# Substitutions in a nanobody against an ArsR family regulator

The target is an ArsR family transcriptional regulator from Negativicutes.

Target sequence: MTTLEGHASREIRGRIMKILKLNYPQQTGDKLIAEILLDAQYSTSPAAVETHLIYLREKGYITLEEAECLGVSRKLAKLLPKGIDLIEGNIPQDVGVDLDG

Starting nanobody, numbered sequentially rather than by an antibody scheme: EVQLVESGGGLVQAGGSLRLSCAASGFTVSTGFMDWYRQAPGKQRVVVASILSDGTTQYSNSVKGRFTISRDNAKNTVYLQMNSLKPEDTAVYYCAALAWDSLGVLKFYWGQGTQVTVSS

Modelled complex:
């Protein structure tokens, strides 16, 4: 990632974590996450959001469940305990997830 | 209908203080995320402070130590106390919320904004 793209990506991932925390313990769909981020004027796309969700899953912060509704595939995200601990400051900060904004 | 109404902006000398208020209606502020954003002339709107539903606060590096976000649940209002103001803090300040609508759908809401002008 370039310095600017890396910063924007880290900020967006932080925002995704906060969205998931607010809706916890409910799962949150990737399309809804993208809509919320765009409404909040973040420069992103549905494809970029999916990439961020995969990143967060690989870090162990969230689960992703694939689902199909009316022939349309979507991903449903939910925080794992490690993700909650990250947001609450119970584990060290992750440079890839900027919670401060 | 969710509404956010900012107040408390104005003209202030550098080094001064202002307190912004964001009165919310249509949802309970303790159940959602509340943010303060600002937009300086010719620039993108950026977040400066957040208060999470559990009361956790977060700040951008540019305002950390000078600004304080707080919440008064009895008045359904969120505040931004701005101290040690600098000319670069000049912007329109927006209250924003991530909250559920009446159908239970999570949505992002903006207030109308309040102007803060810091003169040297």
């Amino acid at each position: 990632m370039t310095t600017l793209e890396g910063h924007a990506s880290r900020e967006i991932r932080g925002r995704i974590m906060k969205i998931l925390k607010l809706n916890y313990p409910q799962q949150t769909g990737d399309k809804l996450i993208a809509e919320i981020l765009l409404d909040a004027q973040y420069s992103t796309s549905p494809a970029a959001v999916e990439t961020h969700l995969i990143y967060l899953r690989e870090k162990g912060y969230i689960t992703l469940e694939e689902a199909e509704c009316l022939g349309v595939s979507r991903k449903l995200a939910k925080l794992l305990p490690k993700g909650i601990d990250l947001i609450e400051g119970n584990i060290p900060q992750d440079v890839g997830v900027d919670l401060d904004g | 209908e969710v509404q956010l109404v900012e107040s408390g902006g104005g003209l202030v000398q550098a080094g001064g203080s202002l307190r912004l208020s964001c009165a919310a209606s249509g949802f309970t502020v303790s159940t959602g995320f509340m943010d303060w954003y600002r937009q300086a002339p010719g620039k993108q709107r950026v977040v400066v402070a957040s208060i999470l539903s559990d009361g956790t606060t977060q700040y951008s590096n540019s305002v950390k130590g000078r600004f304080t976000i707080s919440r008064d649940n009895a008045k359904n209002t969120v505040y931004l106390q701005m101290n040690s103001l600098k000319p670069e803090d000049t912007a329109v300040y927006y209250c924003a919320a991530l909250a559920w609508d009446s159908l239970g759908v999570l949505k992002f809401y903006w207030g109308q904004g309040t102007q803060v002008t810091v003169s040297s």

All structures and binding outcomes here are computed, and none comes from an experiment.

## 1. Design with D35Y and Q58P

What do D35Y in CDR1 and Q58P in CDR2 do to the starting nanobody, the initial baseline?

Prediction: Computed binding goes down sharply, and both substitutions are dropped. In the baseline, binder Asp35 forms a salt bridge with target Arg15, while binder Gln58 hydrogen-bonds to target Lys18 and rests against Leu99. The variant cannot be placed reliably. Losing the charge, the amide or both could be responsible.

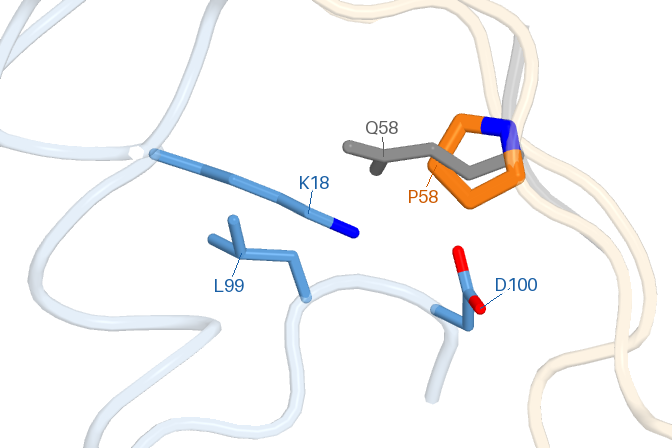
Q58P overlaid on the baseline pose, with the old side chain gray, the new one orange and target Lys18, Leu99 and Asp100 blue. Throughout, dashed lines are the polar contacts of just the one model drawn; the discussion ignores those that don't recur across predictions.

## 2. Design with L98G

How does L98G in CDR3 affect the interaction?

Prediction: The modelled interaction gets much weaker, so the baseline stands. Binder Leu98 lies against a hydrophobic patch formed by target Ile19, Leu22 and Ile36. With glycine no dependable complex emerges, probably because removing the side chain leaves that patch uncovered.

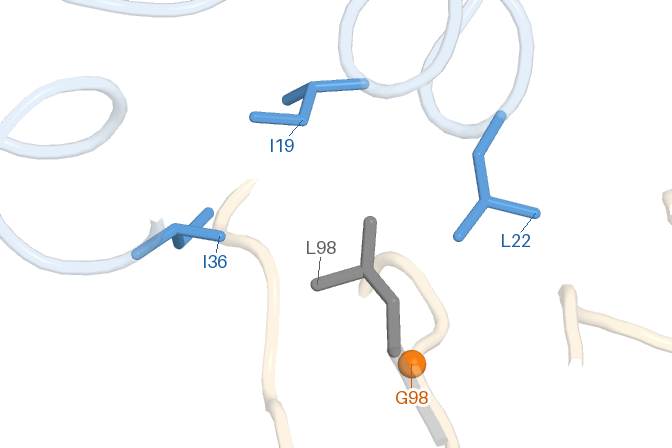
L98G superimposed on the baseline pose, with target Ile19, Leu22 and Ile36.

## 3. Design with F108Y

What follows when F108Y adds a hydroxyl to a CDR3 ring?

Prediction: The calculation strongly disfavors it, and Phe108 stays. This binder ring sits against target Asp39 and Ala40, whereas the tyrosine variant's position is uncertain. The hydroxyl may crowd the site or be buried without a hydrogen-bond partner.

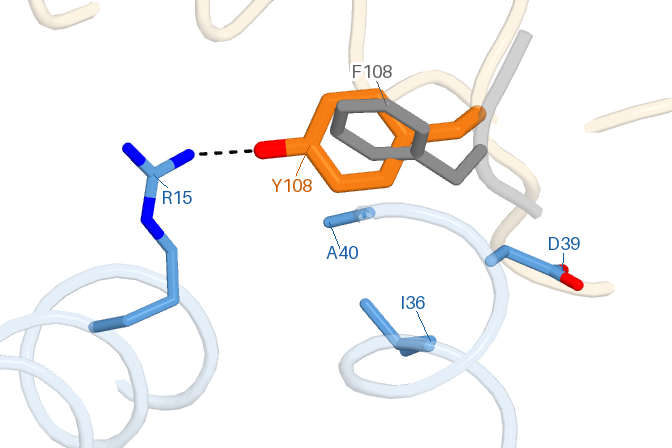
F108Y with target Arg15, Ile36, Asp39 and Ala40.

## 4. Design with S50A

What is the effect of S50A, which removes a hydroxyl from CDR2?

Prediction: Predicted affinity falls steeply, and the substitution is discarded. Binder Ser50 only grazes target Arg15 and Lys18, and the alanine variant has no trustworthy placement. Such light contact does not explain the loss, although a small polar group may suit these charged neighbors.

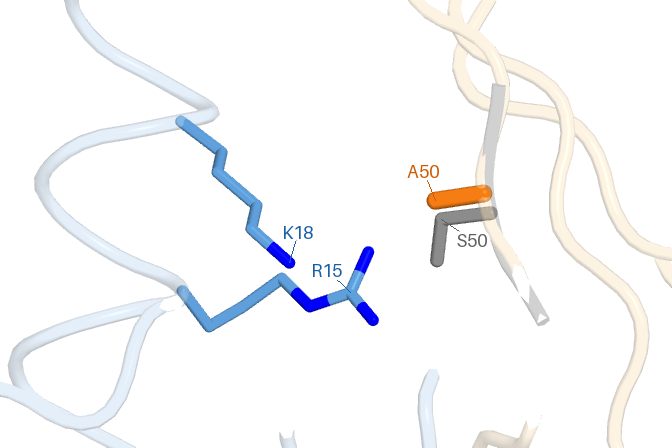
S50A with target Arg15 and Lys18.

## 5. Design with F33Y

How does the nanobody fare with F33Y in CDR1?

Prediction: There is a large drop in computed binding, leaving the baseline unchanged. Binder Phe33 leans on target Lys18, whose long side chain offers a nonpolar surface. The tyrosine's contacts cannot be assigned with confidence, but its extra length or polarity may fit poorly here.

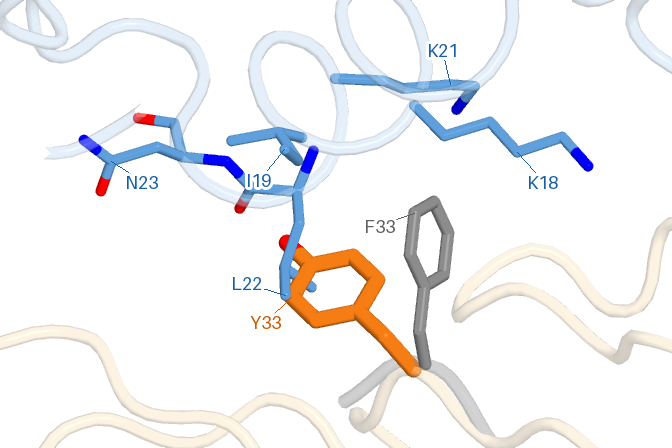
F33Y overlaid on the baseline pose, with target Lys18, Ile19, Lys21, Leu22 and Asn23.

## 6. Design with T31N

What does T31N in CDR1 do to the interaction?

Prediction: Computed binding goes up, and T31N enters the baseline. Threonine and asparagine both just brush target Leu22, while elsewhere binder Arg45 loses its contact with target Gln41. These contacts do not account for the gain.

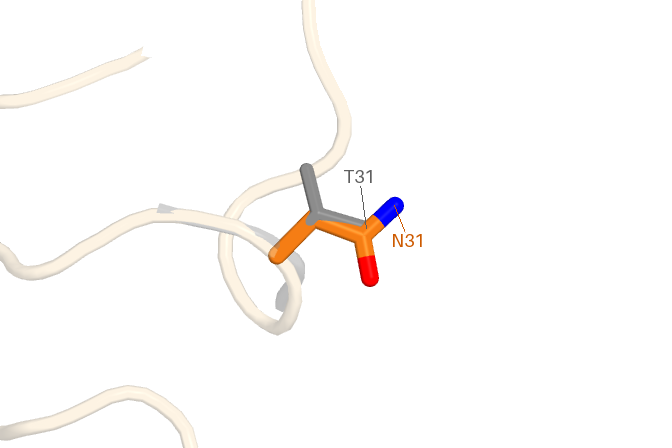
T31N, with no target residue near enough to draw.

## 7. Design with Y59V and L98G

What happens when Y59V in CDR2 is combined with L98G in CDR3?

Prediction: The pair is heavily disfavored by the calculation and is set aside. Binder Tyr59 hardly reaches target Asp100, whereas binder Leu98 covers target Ile19, Leu22 and Ile36. The variant's docking is unresolved. Design 2 suggests that L98G alone could cause the loss, so the effect of Y59V remains unknown.

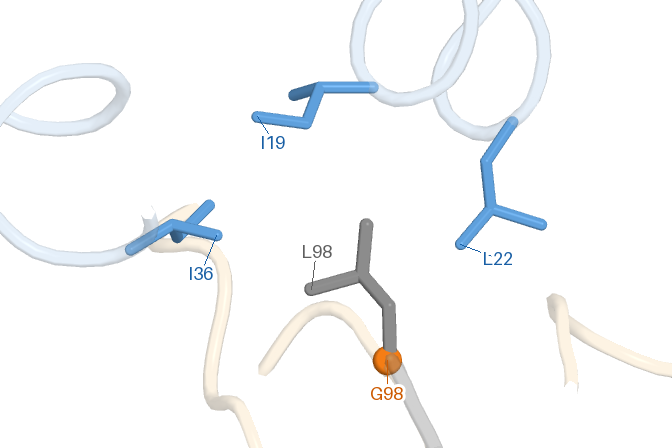
L98G superimposed on the baseline pose, with target Ile19, Leu22 and Ile36.

## 8. Design with V105N

How does predicted affinity respond to V105N in CDR3?

Prediction: It stays about level, and the baseline keeps Val105. Neither valine nor asparagine makes a lasting contact with the target, which probably explains why the change in polarity is tolerated.

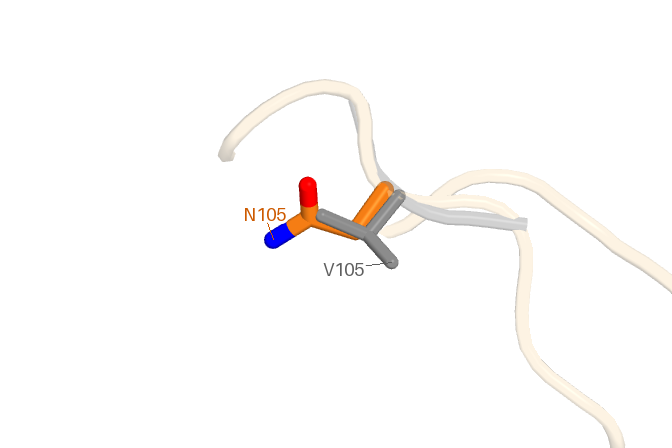
V105N, with no target residue within drawing range.

## 9. Design with S53G and Y59H

What comes of making S53G and Y59H together in CDR2?

Prediction: Computed binding is essentially unchanged, and neither substitution is carried forward. Glycine gives up binder Ser53's marginal contact with target Leu22, while binder His59 skims target Asp100 just as tyrosine does. Both original side chains seem to contribute little, though opposing effects could cancel.

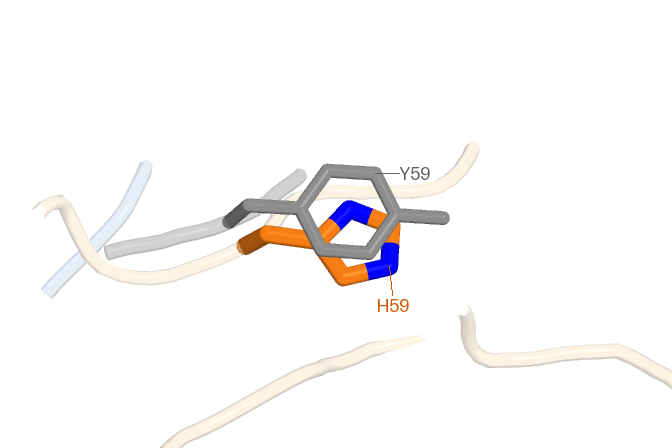
Y59H, with no target residue close enough to show.

## 10. Design with G32I

What happens when G32I gives a CDR1 glycine a side chain?

Prediction: The modelled interaction weakens greatly, so Gly32 remains. This binder position makes only glancing contact with target Leu22 before and after, which leaves the loss unexplained. One possibility is that the loop needs glycine's small size or backbone freedom.

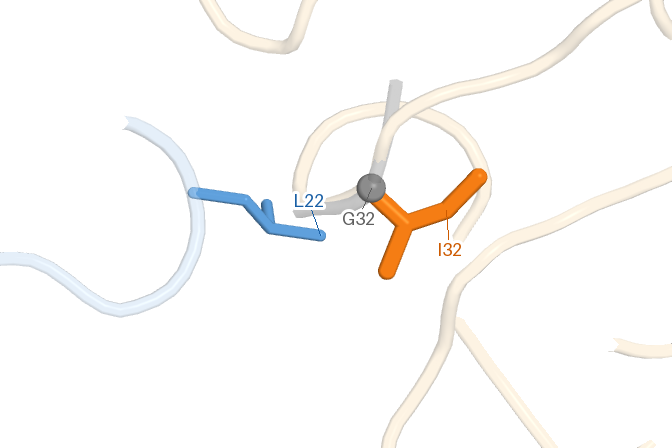
G32I with target Leu22.

## 11. Design with W100Y

How does W100Y, an exchange of aromatic residues in CDR3, compare with the baseline?

Prediction: Predicted affinity falls a long way, and Trp100 is retained. Binder Trp100 lies against target Leu22 and Asn23, and tyrosine trades that packing for a hydrogen bond to Asn23. Target Leu22 also loses contact with binder Phe33 and gains it with binder Leu106. The new contacts apparently cannot replace the broad indole surface.

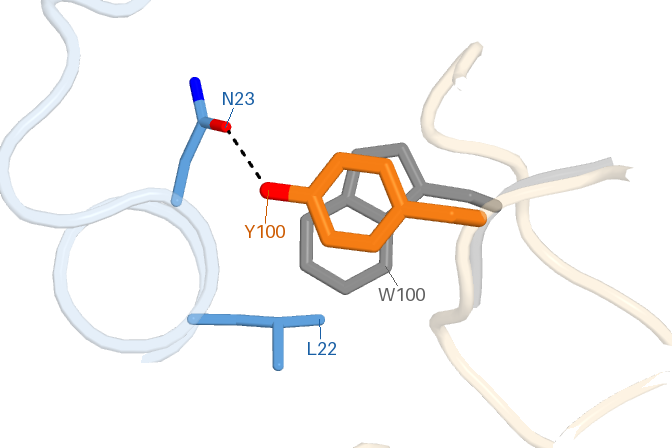
W100Y with target Leu22 and Asn23.

## 12. Design with G32D and D35Q

What results when G32D and D35Q move a negative charge within CDR1?

Prediction: Computed binding goes far down, and the baseline holds. No reliable arrangement is found for the variant. Neutral glutamine cannot reproduce binder Asp35's salt bridge to target Arg15, and aspartate adds charge where binder Gly32 grazes hydrophobic target Leu22. Either substitution could be costly.

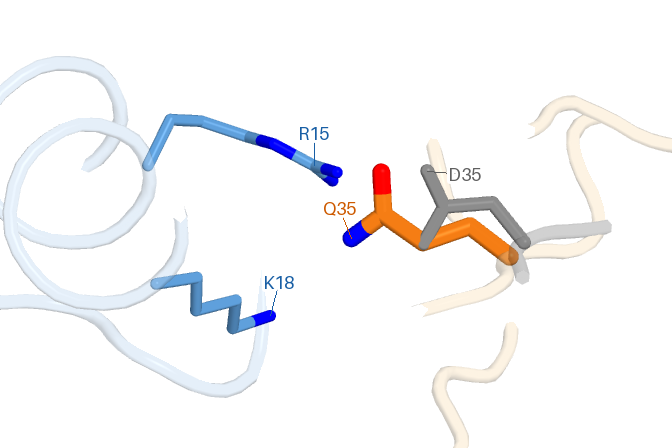
D35Q overlaid on the baseline pose, with target Arg15 and Lys18.

## 13. Design with G32V and D35E

How do G32V and D35E fare at the same positions?

Prediction: The calculation disfavors them by a wide margin, and neither is kept. The variant's geometry is uncertain. Glutamate preserves the charge, but its extra length may disturb the bridge to target Arg15. Valine adds branching near target Leu22, as isoleucine does in design 10, so the loss cannot be pinned on D35E.

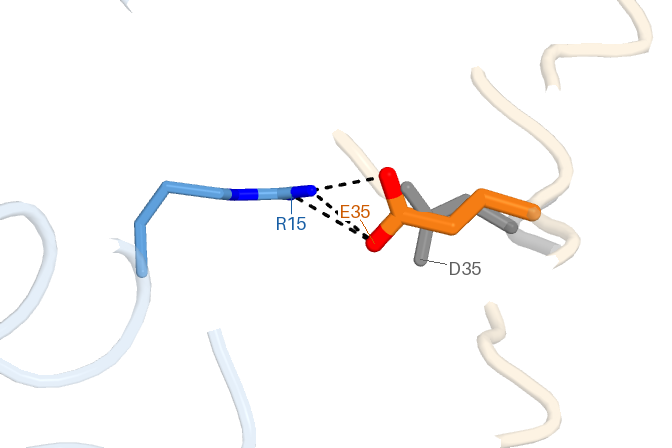
D35E with target Arg15.

## 14. Design with Q58F

What does Q58F, replacing an amide with a ring in CDR2, do?

Prediction: The modelled interaction gets stronger, and Q58F joins T31N in the baseline. Binder Gln58 hydrogen-bonds to target Lys18 and touches Leu99. Phenylalanine gives up that bond but nestles against target Lys18, Ile87 and Leu99, and binder Arg45 regains contact with target Gln41. Wider nonpolar packing seems to outweigh the hydrogen bond here.

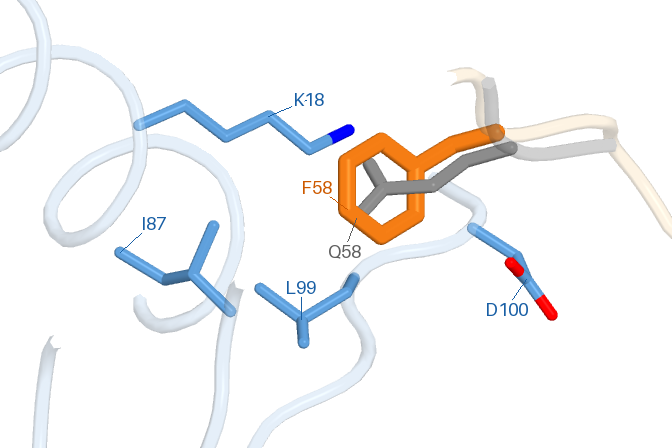
Q58F with target Lys18, Ile87, Leu99 and Asp100.

## 15. Design with F33L and L98V

What is the combined effect of F33L in CDR1 and L98V in CDR3?

Prediction: Predicted affinity rises, and both substitutions enter the baseline. Binder Phe33 by now contacts target Arg15, Lys18 and Leu22, of which leucine keeps only Lys18. Binder Val98 retains target Leu22 and Ile36 but loses Ile19. Hydrogen bonds appear from binder Tyr37 to target Tyr42 and from binder Ser50 to target Lys18. The smaller hydrophobic side chains may let the surfaces settle together, though neither substitution can be credited alone.

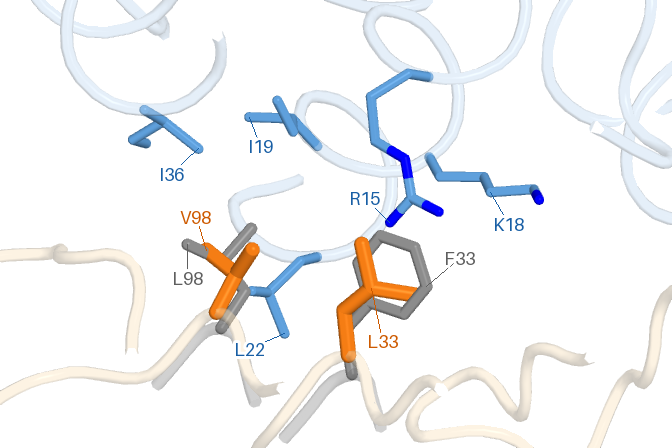
F33L and L98V with target Arg15, Lys18, Ile19, Leu22 and Ile36.

## 16. Design with S53R

How does S53R in CDR2 affect computed binding?

Prediction: It goes down markedly, so Ser53 stays. This binder serine lightly touches target Leu22, and the arginine variant cannot be docked with confidence. Since glycine is tolerated in design 9, the likely problem is arginine's bulk or its positive charge near target Lys21.

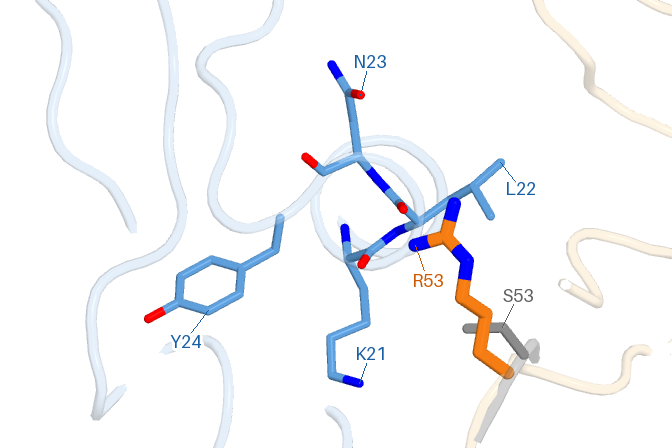
S53R superimposed on the baseline pose, with target Lys21, Leu22, Asn23 and Tyr24.

## 17. Design with S50W

What follows from S50W in CDR2?

Prediction: A much weaker modelled interaction results, and the baseline keeps Ser50. Tryptophan presses against target Lys18, Asp100 and Gly101, but the serine's hydrogen bond to Lys18 disappears, as does the one between binder Tyr37 and target Tyr42. Together with S50A, this suggests that the position needs both small size and a hydroxyl.

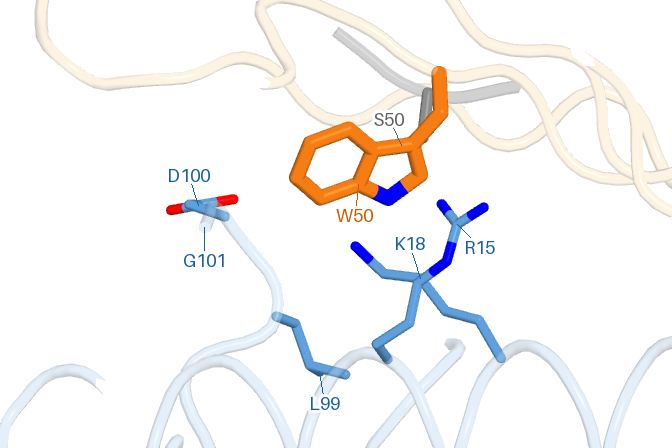
S50W with target Arg15, Lys18, Leu99, Asp100 and Gly101.

## 18. Design with L33I

What happens when L33I shifts a side-chain branch in CDR1?

Prediction: Predicted affinity holds roughly steady, and Leu33 remains. Isoleucine keeps leucine's contact with target Lys18 and adds target Leu22, which binder Leu106 now also reaches. Either aliphatic residue appears to fit, and the added contacts bring no clear benefit.

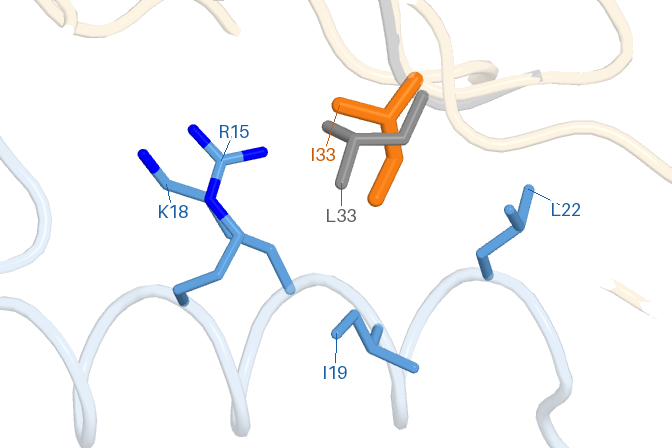
L33I with target Arg15, Lys18, Ile19 and Leu22.

## What this target wants from a binder

The best design overall is design 15, carrying T31N, F33L, Q58F and L98V. Its computed binding is far stronger than that of the starting nanobody, and its interface is predicted with confidence.

Final sequence: EVQLVESGGGLVQAGGSLRLSCAASGFTVSNGLMDWYRQAPGKQRVVVASILSDGTTFYSNSVKGRFTISRDNAKNTVYLQMNSLKPEDTAVYYCAAVAWDSLGVLKFYWGQGTQVTVSS

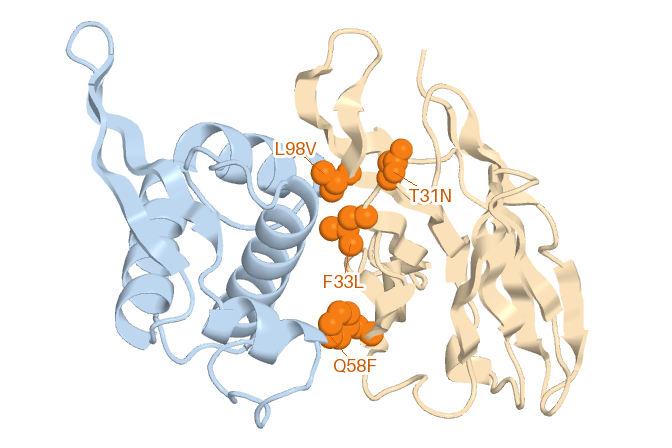
The whole final complex, with the target pale blue, the binder pale orange and side chains that differ from the start as orange spheres.

The predictions favor hydrophobic cover for the target's helices. Binder Val98 meets target Leu22 and Ile36, binder Trp100 meets Leu22 and Asn23, and binder Phe108 meets Ile36, Asp39 and Ala40. Around target Lys18, they favor leucine or isoleucine at binder position 33, a small hydrogen-bonding serine at 50, and a phenylalanine at 58 that also reaches target Ile87 and Leu99.

The favored model keeps salt bridges from binder Asp35, Asp54 and Lys64 to target Arg15, Lys21 and Asp100, respectively. Every design replacing Asp35 is strongly disfavored, though always alongside another substitution, and the other bridges are untested. Asparagine is preferred to threonine at binder position 31 for reasons the contacts do not reveal.

On the binder, the calculations argue against glycine at 98, tyrosine at 33, 100 or 108, alanine or tryptophan at 50, a bulky side chain at 32, and arginine at 53.